A binder for this site on the putative pre-16S rRNA nuclease had to suit two kinds of chemistry at once. Exposed hydrophobic side chains lay among lysines and arginines on the target's helices, beside a polar loop carrying charges of both signs. Covering such a surface strips water from polar groups, which then need new partners.

Target sequence: MNIKTYLGFDVGTKRTGVAIANSLTQSAKGISVVTNHKDGSTNFKGFDEIVNAHNVDLFVVGLPFDKDGKEQEMTFIAKSFGRKLTARYKIETVFIDEYLSSSDAKKQLKYNHYHPNANRGTVDKLSAELILQTWLEENL

Starting minibinder: MSIREEKRALRAEAEELAKRLKSPEGKFIFARFLETFPNAMAGEGDEEYAFEDLEVEVEELRELAQ

Computed backbone of the complex, before any changes:
């Protein structure tokens, strides 16, 4: 039986972090950041390159709820992103709460005395990696 | 029918679907669709890809309007 491949996503207003894992190693790795178009719309061409490079079986998208656990505009944006992934690629999308994962990535950066705006690509990849790793640990 | 006419037909469908969007999420997503539609009509980059992007956006609205 075949190894399953998963992509994990940390959706933002300007860019989206992407991570990959497979069912054999169950170890997520941040691999890319796709920048939105200037008007904030989804840059599908950037995701096409990643999805076409792999035989993807499932998309995992983080849902960024507010501190009270309620939906906010970023929650709607992340849900919309997941629906568009399935509509475009015909691959199932599942969602996972990302609040703790994003917080952990930010904590790591603060301990290294790092200013967030100077290394946004690293934070986005790490966040996607943590989202996907959390899903793997909870579901496989 | 030209690509531009097909894009306009998608916009018209989205406007009809919007009449059935009741949730705050559905209304938010339609508002975002309207914000980006002028760029899709302008043909930024590949016009064929811009049409496919609009099709994905309208499919989302169909799901939300159910």
């Amino acid at each position: 039986m075949n190894i399953k491949t998963y992509l994990g996503f940390d959706v933002g207003t300007k860019r989206t972090g992407v991570a990959i894992a497979n069912s054999l190693t169950q170890s997520a790795k941040g691999i890319s950041v796709v920048t939105n178009h200037k008007d904030g719309s989804t840059n599908f061409k950037g995701f096409d390159e990643i999805v076409n490079a792999h035989n993807v079986d499932l998309f995992v998208v983080g849902l960024p709820f507010d501190k009270d656990g309620k939906e906010q505009e970023m929650t709607f944006i992340a849900k919309s992103f997941g629906r568009k992934l399935t509509a475009r690629y015909k691959i199932e999308t599942v969602f996972i709460d990302e609040y703790l994962s994003s917080s952990d990535a930010k904590k790591q950066l603060k301990y290294n005395h790092y200013h967030p705006n100077a290394n946004r690509g690293t934070v986005d990849k790490l966040s996607a990696e943590l989202i996907l790793q959390t899903w793997l640990e909870e579901n496989l | 029918m030209s690509i531009r006419e097909e894009k306009r037909a998608l916009r018209a469908e989205a406007e009809e679907l919007a009449k059935r969007l009741k949730s705050p999420e559905g209304k938010f997503i339609f508002a975002r669709f309207l914000e980006t539609f002028p760029n899709a009509m302008a043909g930024e980059g590949d016009e064929e890809y811009a049409f496919e992007d609009l099709e994905v956006e309208v499919e989302e609205l169909r799901e939300l309007a159910q």

The structures and the effect of every mutation were inferred by computation, and none was measured.

At the start, the binder's second helix lay against target F76, I77 and S80 and reached the loop at D39 and S41. Its third helix faced target F44, R83, K84 and R88. Each trial mutated the current lead, initially this starting design, and was compared with it. All mutations refer to binder positions.

## Trial 1: F28V

F28V shrank an aromatic side chain that rested on target E73, F76 and I77. Computed binding fell sharply, and the variant could not be placed reliably on the target. The starting arrangement may have depended on the ring's reach across this partly hydrophobic patch.

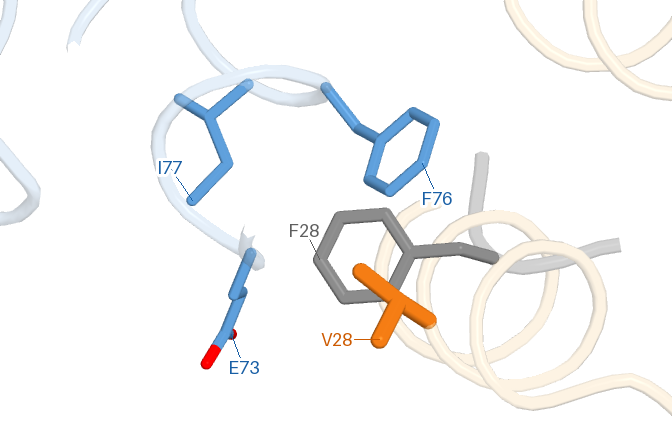
F28V beside target E73, F76 and I77, with the old side chain gray, the new one orange and target residues blue. Throughout, dashed lines are the polar contacts of just the one model drawn; a bond that most other predictions lack is treated as absent in the text.

## Trial 2: F28Y+E57Q

F28Y+E57Q added a hydroxyl to the same ring and neutralized a glutamate that formed a salt bridge with target K84. The pair ranked far worse and gave no dependable model of the complex. A poorly accommodated hydroxyl or the lost charge could have been responsible, but the two were not separated.

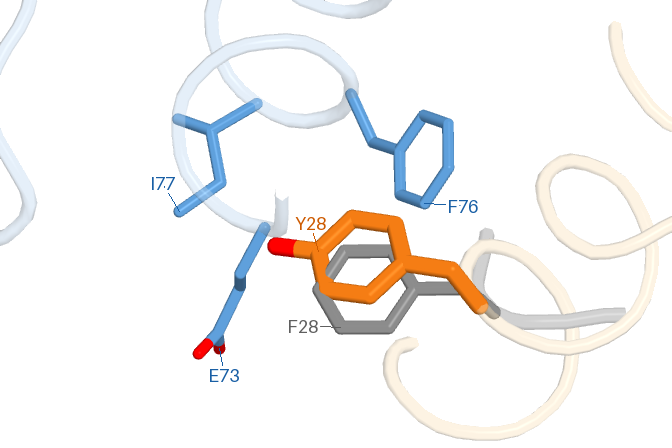
F28Y with target E73, F76 and I77.

## Trial 3: R32Q+V56N

Binder R32 lay against target I77, while V56 touched target F44, K84 and R88. R32Q+V56N put an amide at each position. The calculation strongly disfavored the result and left its placement uncertain. Both mutations plausibly removed nonpolar contact, since even arginine can pack through its long carbon chain.

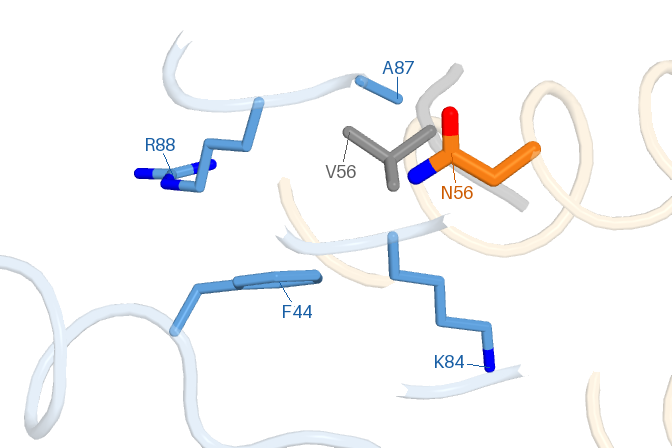
V56N among target F44, K84, A87 and R88.

## Trial 4: F28V+V56F

F28V+V56F removed the ring next to target F76 and introduced one in place of the valine near target F44 and K84. This was predicted to be very harmful, with no reliable binding arrangement. Because F28V had already done as badly alone, the trial said little about phenylalanine at position 56.

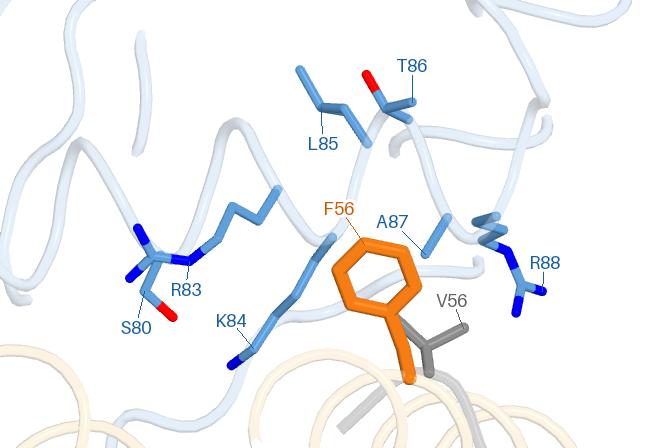
V56F overlaid on the earlier design's pose, near target R83, K84, A87 and R88.

## Trial 5: E25Y

E25Y replaced a glutamate that touched target F76 and paired with R83. The ranking was essentially unchanged, so the starting design remained the current lead. The tyrosine contacted target F76 and K79 and hydrogen-bonded to the backbone of S80. These gains may have offset the lost salt bridge, although contacts also came and went elsewhere.

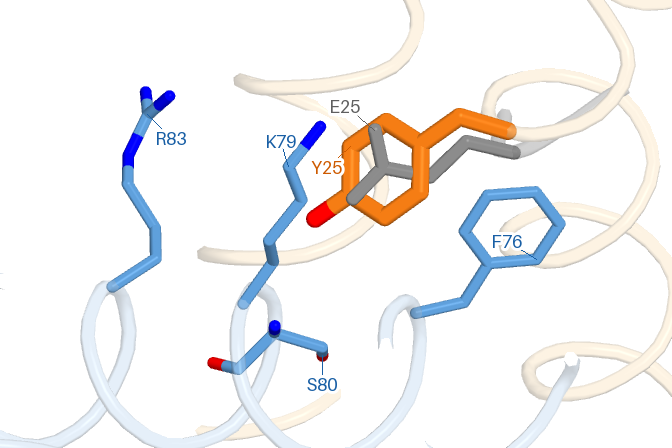
E25Y with target F76, K79, S80 and R83.

## Trial 6: V56N

V56N, now alone, exchanged the valine against target F44, K84 and R88 for a polar residue of similar size. It was expected to reduce affinity greatly, and the complex could not be modelled with confidence. This mutation was therefore sufficient to account for trial 3, leaving the effect of R32Q unknown. An amide probably suited the surrounding ring and carbon chains poorly.

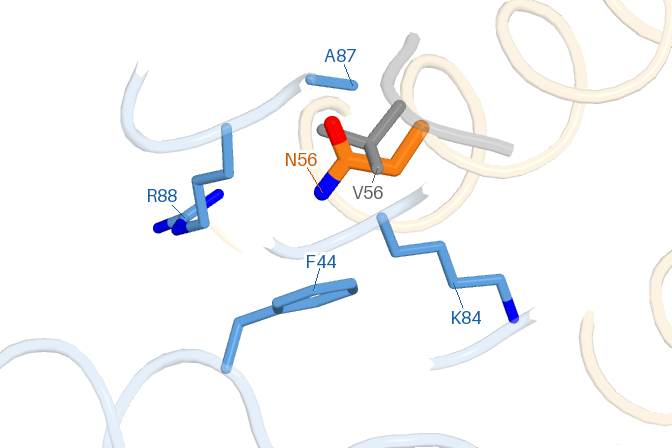
V56N superimposed on the earlier design's pose, with target F44, K84, A87 and R88.

## Trial 7: Y49D

Y49D put a short acid in place of a third-helix tyrosine that only grazed target K45, D48 and R88. Computed binding rose substantially, and the variant became the current lead.

The binder settled into a shifted position. Its D49 touched target H37 and F44, hydrogen-bonded to H37 and the F44 backbone, and formed a salt bridge with K45. Binder D46 also reached target H37 and binder E48 paired with target K45, while binder T36 left the loop. The likely lesson was that a compact carboxylate could satisfy a cluster of donors and positive charge that the bulky ring had hardly used.

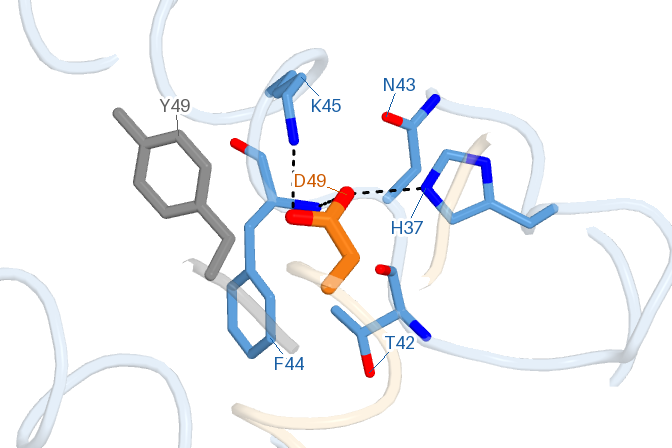
Y49D near target H37, T42, N43, F44 and K45, with the old binder overlaid on the variant's pose.

## Trial 8: E60I

Binder E60 lay against target S80 and R83, making a hydrogen bond to the first and a salt bridge to the second. E60I removed its polar group. The variant ranked better and was carried forward along with Y49D.

Isoleucine kept contact with both residues without either polar bond. It may have covered the serine and the arginine's carbon chain at a lower cost in shed water. An exposed salt bridge can contribute less than its appearance suggests.

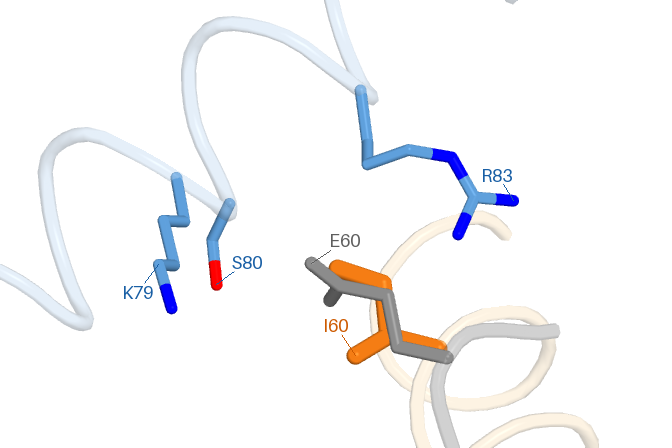
E60I beside target K79, S80 and R83.

## Trial 9: P24E

P24E replaced a second-helix proline that just brushed target F76. The mutation was predicted to be harmless but no help, and it was not kept. Glutamate made equally marginal contact, suggesting that this position lay too near the rim to matter much.

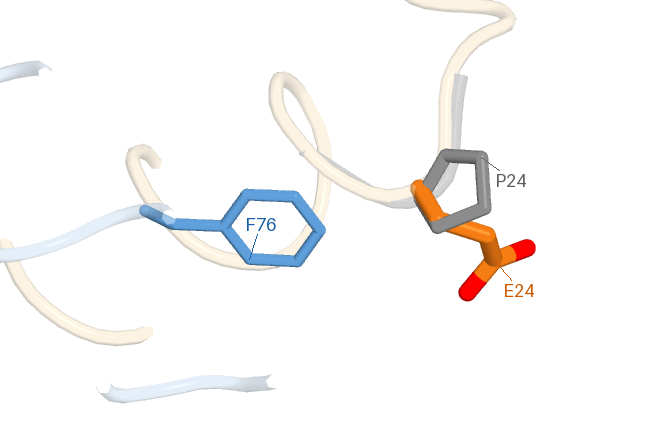
P24E near target F76.

## Trial 10: D53N

In the current lead, binder D53 touched target S41, hydrogen-bonded to both the side chain and backbone of T42, and formed a salt bridge with K84. D53N preserved its shape but removed its charge. Computed binding went down.

Asparagine retained the backbone bond and touched target F44, but lost S41 and the bond to the T42 side chain. Its link to K84 became an ordinary hydrogen bond, and the salt bridge between binder D49 and target K45 disappeared. The charge thus appeared to support a wider polar network.

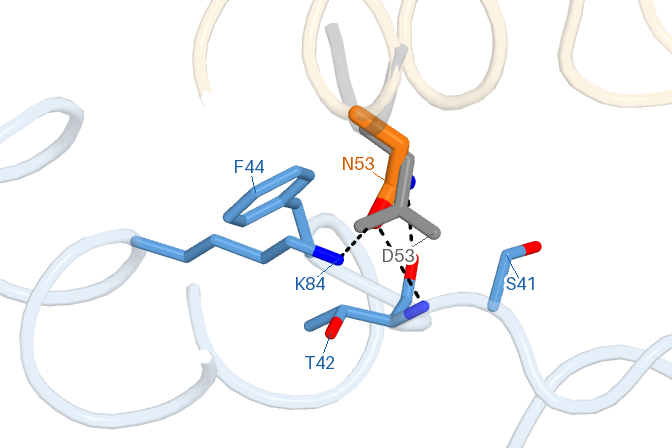
D53N with target S41, T42, F44 and K84.

## Trial 11: E52D

E52D shortened an acid that lay against target F44 and formed a salt bridge with R88. It ranked about level with the current lead, which was retained. Aspartate packed less against R88 but kept the salt bridge and the F44 contact, so the extra carbon seemed dispensable.

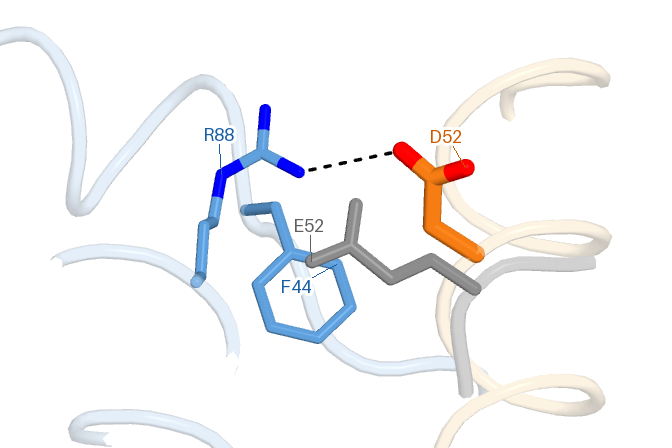
E52D beside target F44 and R88.

## Trial 12: F28V+T36I

F28V+T36I again shrank the ring on target E73, F76 and I77, and also replaced a threonine that no longer had a consistent target partner. The calculation favored the pair, which joined Y49D and E60I in the current lead.

Binder V28 still touched target E73 and F76 but not I77, while binder I36 settled against target G40 and S41. Binder A40 and E44 gained contacts with target D39 and K38, respectively. Closer coverage of the loop may explain the gain, but neither mutation was tested alone in this background. The contrast with trial 1 suggested that the ring was no longer essential once other positions had changed, without showing that valine itself helped.

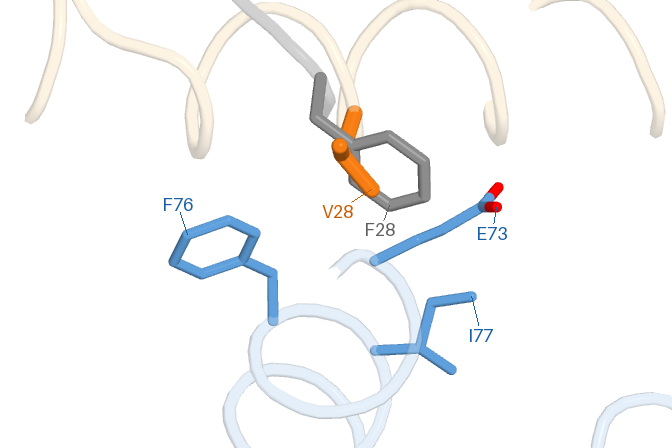
F28V with target E73, F76 and I77.

## Trial 13: E25D+D53I

E25D+D53I shortened the glutamate resting on target F76 and made the aspartate bonded to target T42 and K84 hydrophobic. The variant ranked much worse, with no trustworthy placement. Isoleucine could form none of the aspartate's side-chain bonds, making it the likelier cause given trial 10, though E25D could have contributed.

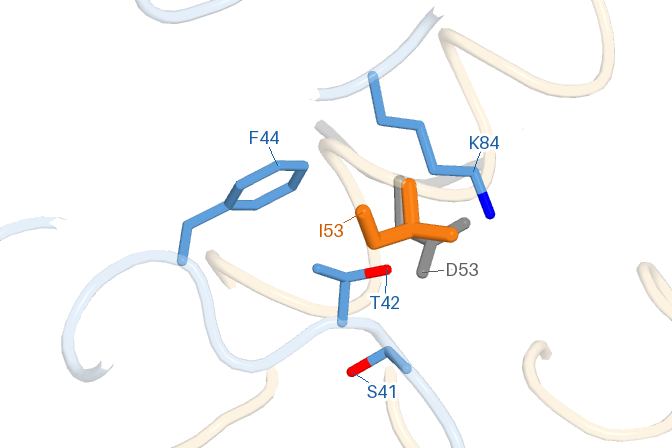
D53I overlaid on the earlier design's pose, among target S41, T42, F44 and K84.

## Trial 14: G45H

G45H added a side chain to a binder loop glycine that made only glancing contact with target H37 and D39. It was predicted to be harmful. Histidine found no stable partner, and binder I36, A40 and E44 lost contacts with target G40, D39 and K38, respectively, though some others formed. Glycine may have permitted a backbone shape that helped the binder follow the target loop.

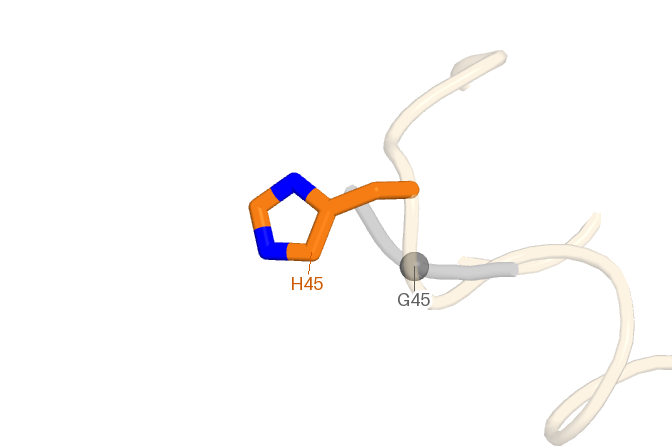
G45H with the old binder overlaid on the variant's pose and no target residue near enough to draw.

## Trial 15: E52D

E52D was tried again, now with F28V+T36I present, on the glutamate that still contacted target F44 and R88. Computed binding again held steady, and the mutation was left out. The shorter acid preserved the F44 contact and the R88 salt bridge, consistent with tolerance for either length.

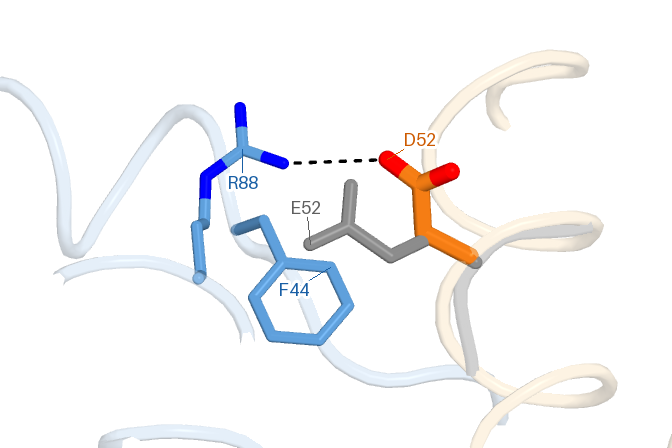
E52D with target F44 and R88.

## Trial 16: I36Y

I36Y substituted a large aromatic residue for the isoleucine lying on target G40 and S41. The change was expected to reduce affinity markedly. Tyrosine kept G40 but lost S41, and binder A40 and E44 both lost contact with target D39. The ring was probably too bulky to let the neighboring residues sit close to the loop.

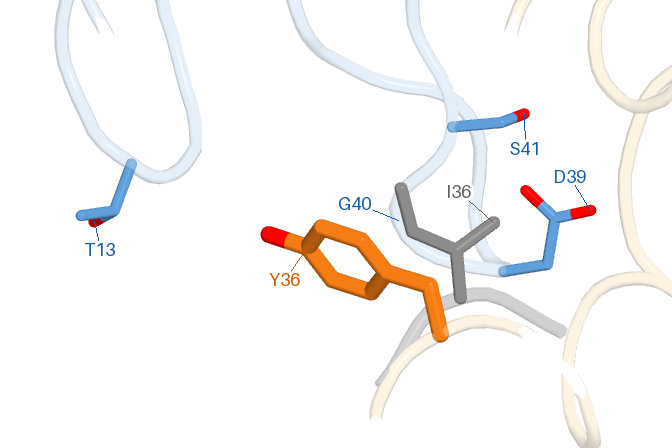
I36Y near target T13, D39, G40 and S41.

## What the predictions favored

The best design came from trial 12 and carried F28V+T36I+Y49D+E60I. It ranked far better than the start and had a confidently predicted interface.

Final sequence: MSIREEKRALRAEAEELAKRLKSPEGKVIFARFLEIFPNAMAGEGDEEDAFEDLEVEVEILRELAQ

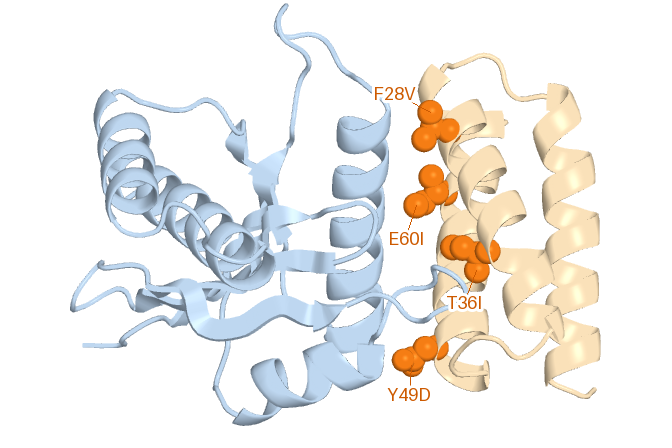
The final complex, with the target pale blue, the binder pale orange and side chains differing from the start shown as orange spheres.

The predictions favored an acidic third-helix face toward the target's polar loop and nearby basic residues. Aspartate at binder position 49, facing target H37, the F44 backbone and K45, gave the largest gain. Aspartate at 53 was preferred to its neutral amide against target T42 and K84, while either acid served at 52, opposite target R88.

Elsewhere, the calculations favored compact nonpolar side chains: valine at binder position 56 and isoleucine at 60, along target S80, R83 and K84. Isoleucine at 36, on target G40 and S41, was favored together with valine at 28, beside target F76. Binder positions 24 and 25 tolerated the single substitutions tried.

The changes predicted to be worth avoiding were loss of the charge at binder position 53, asparagine at 56, tyrosine at 36 and histidine in place of G45. Shrinking F28 was disfavored in the starting design, and was accommodated only with Y49D, E60I and T36I also present.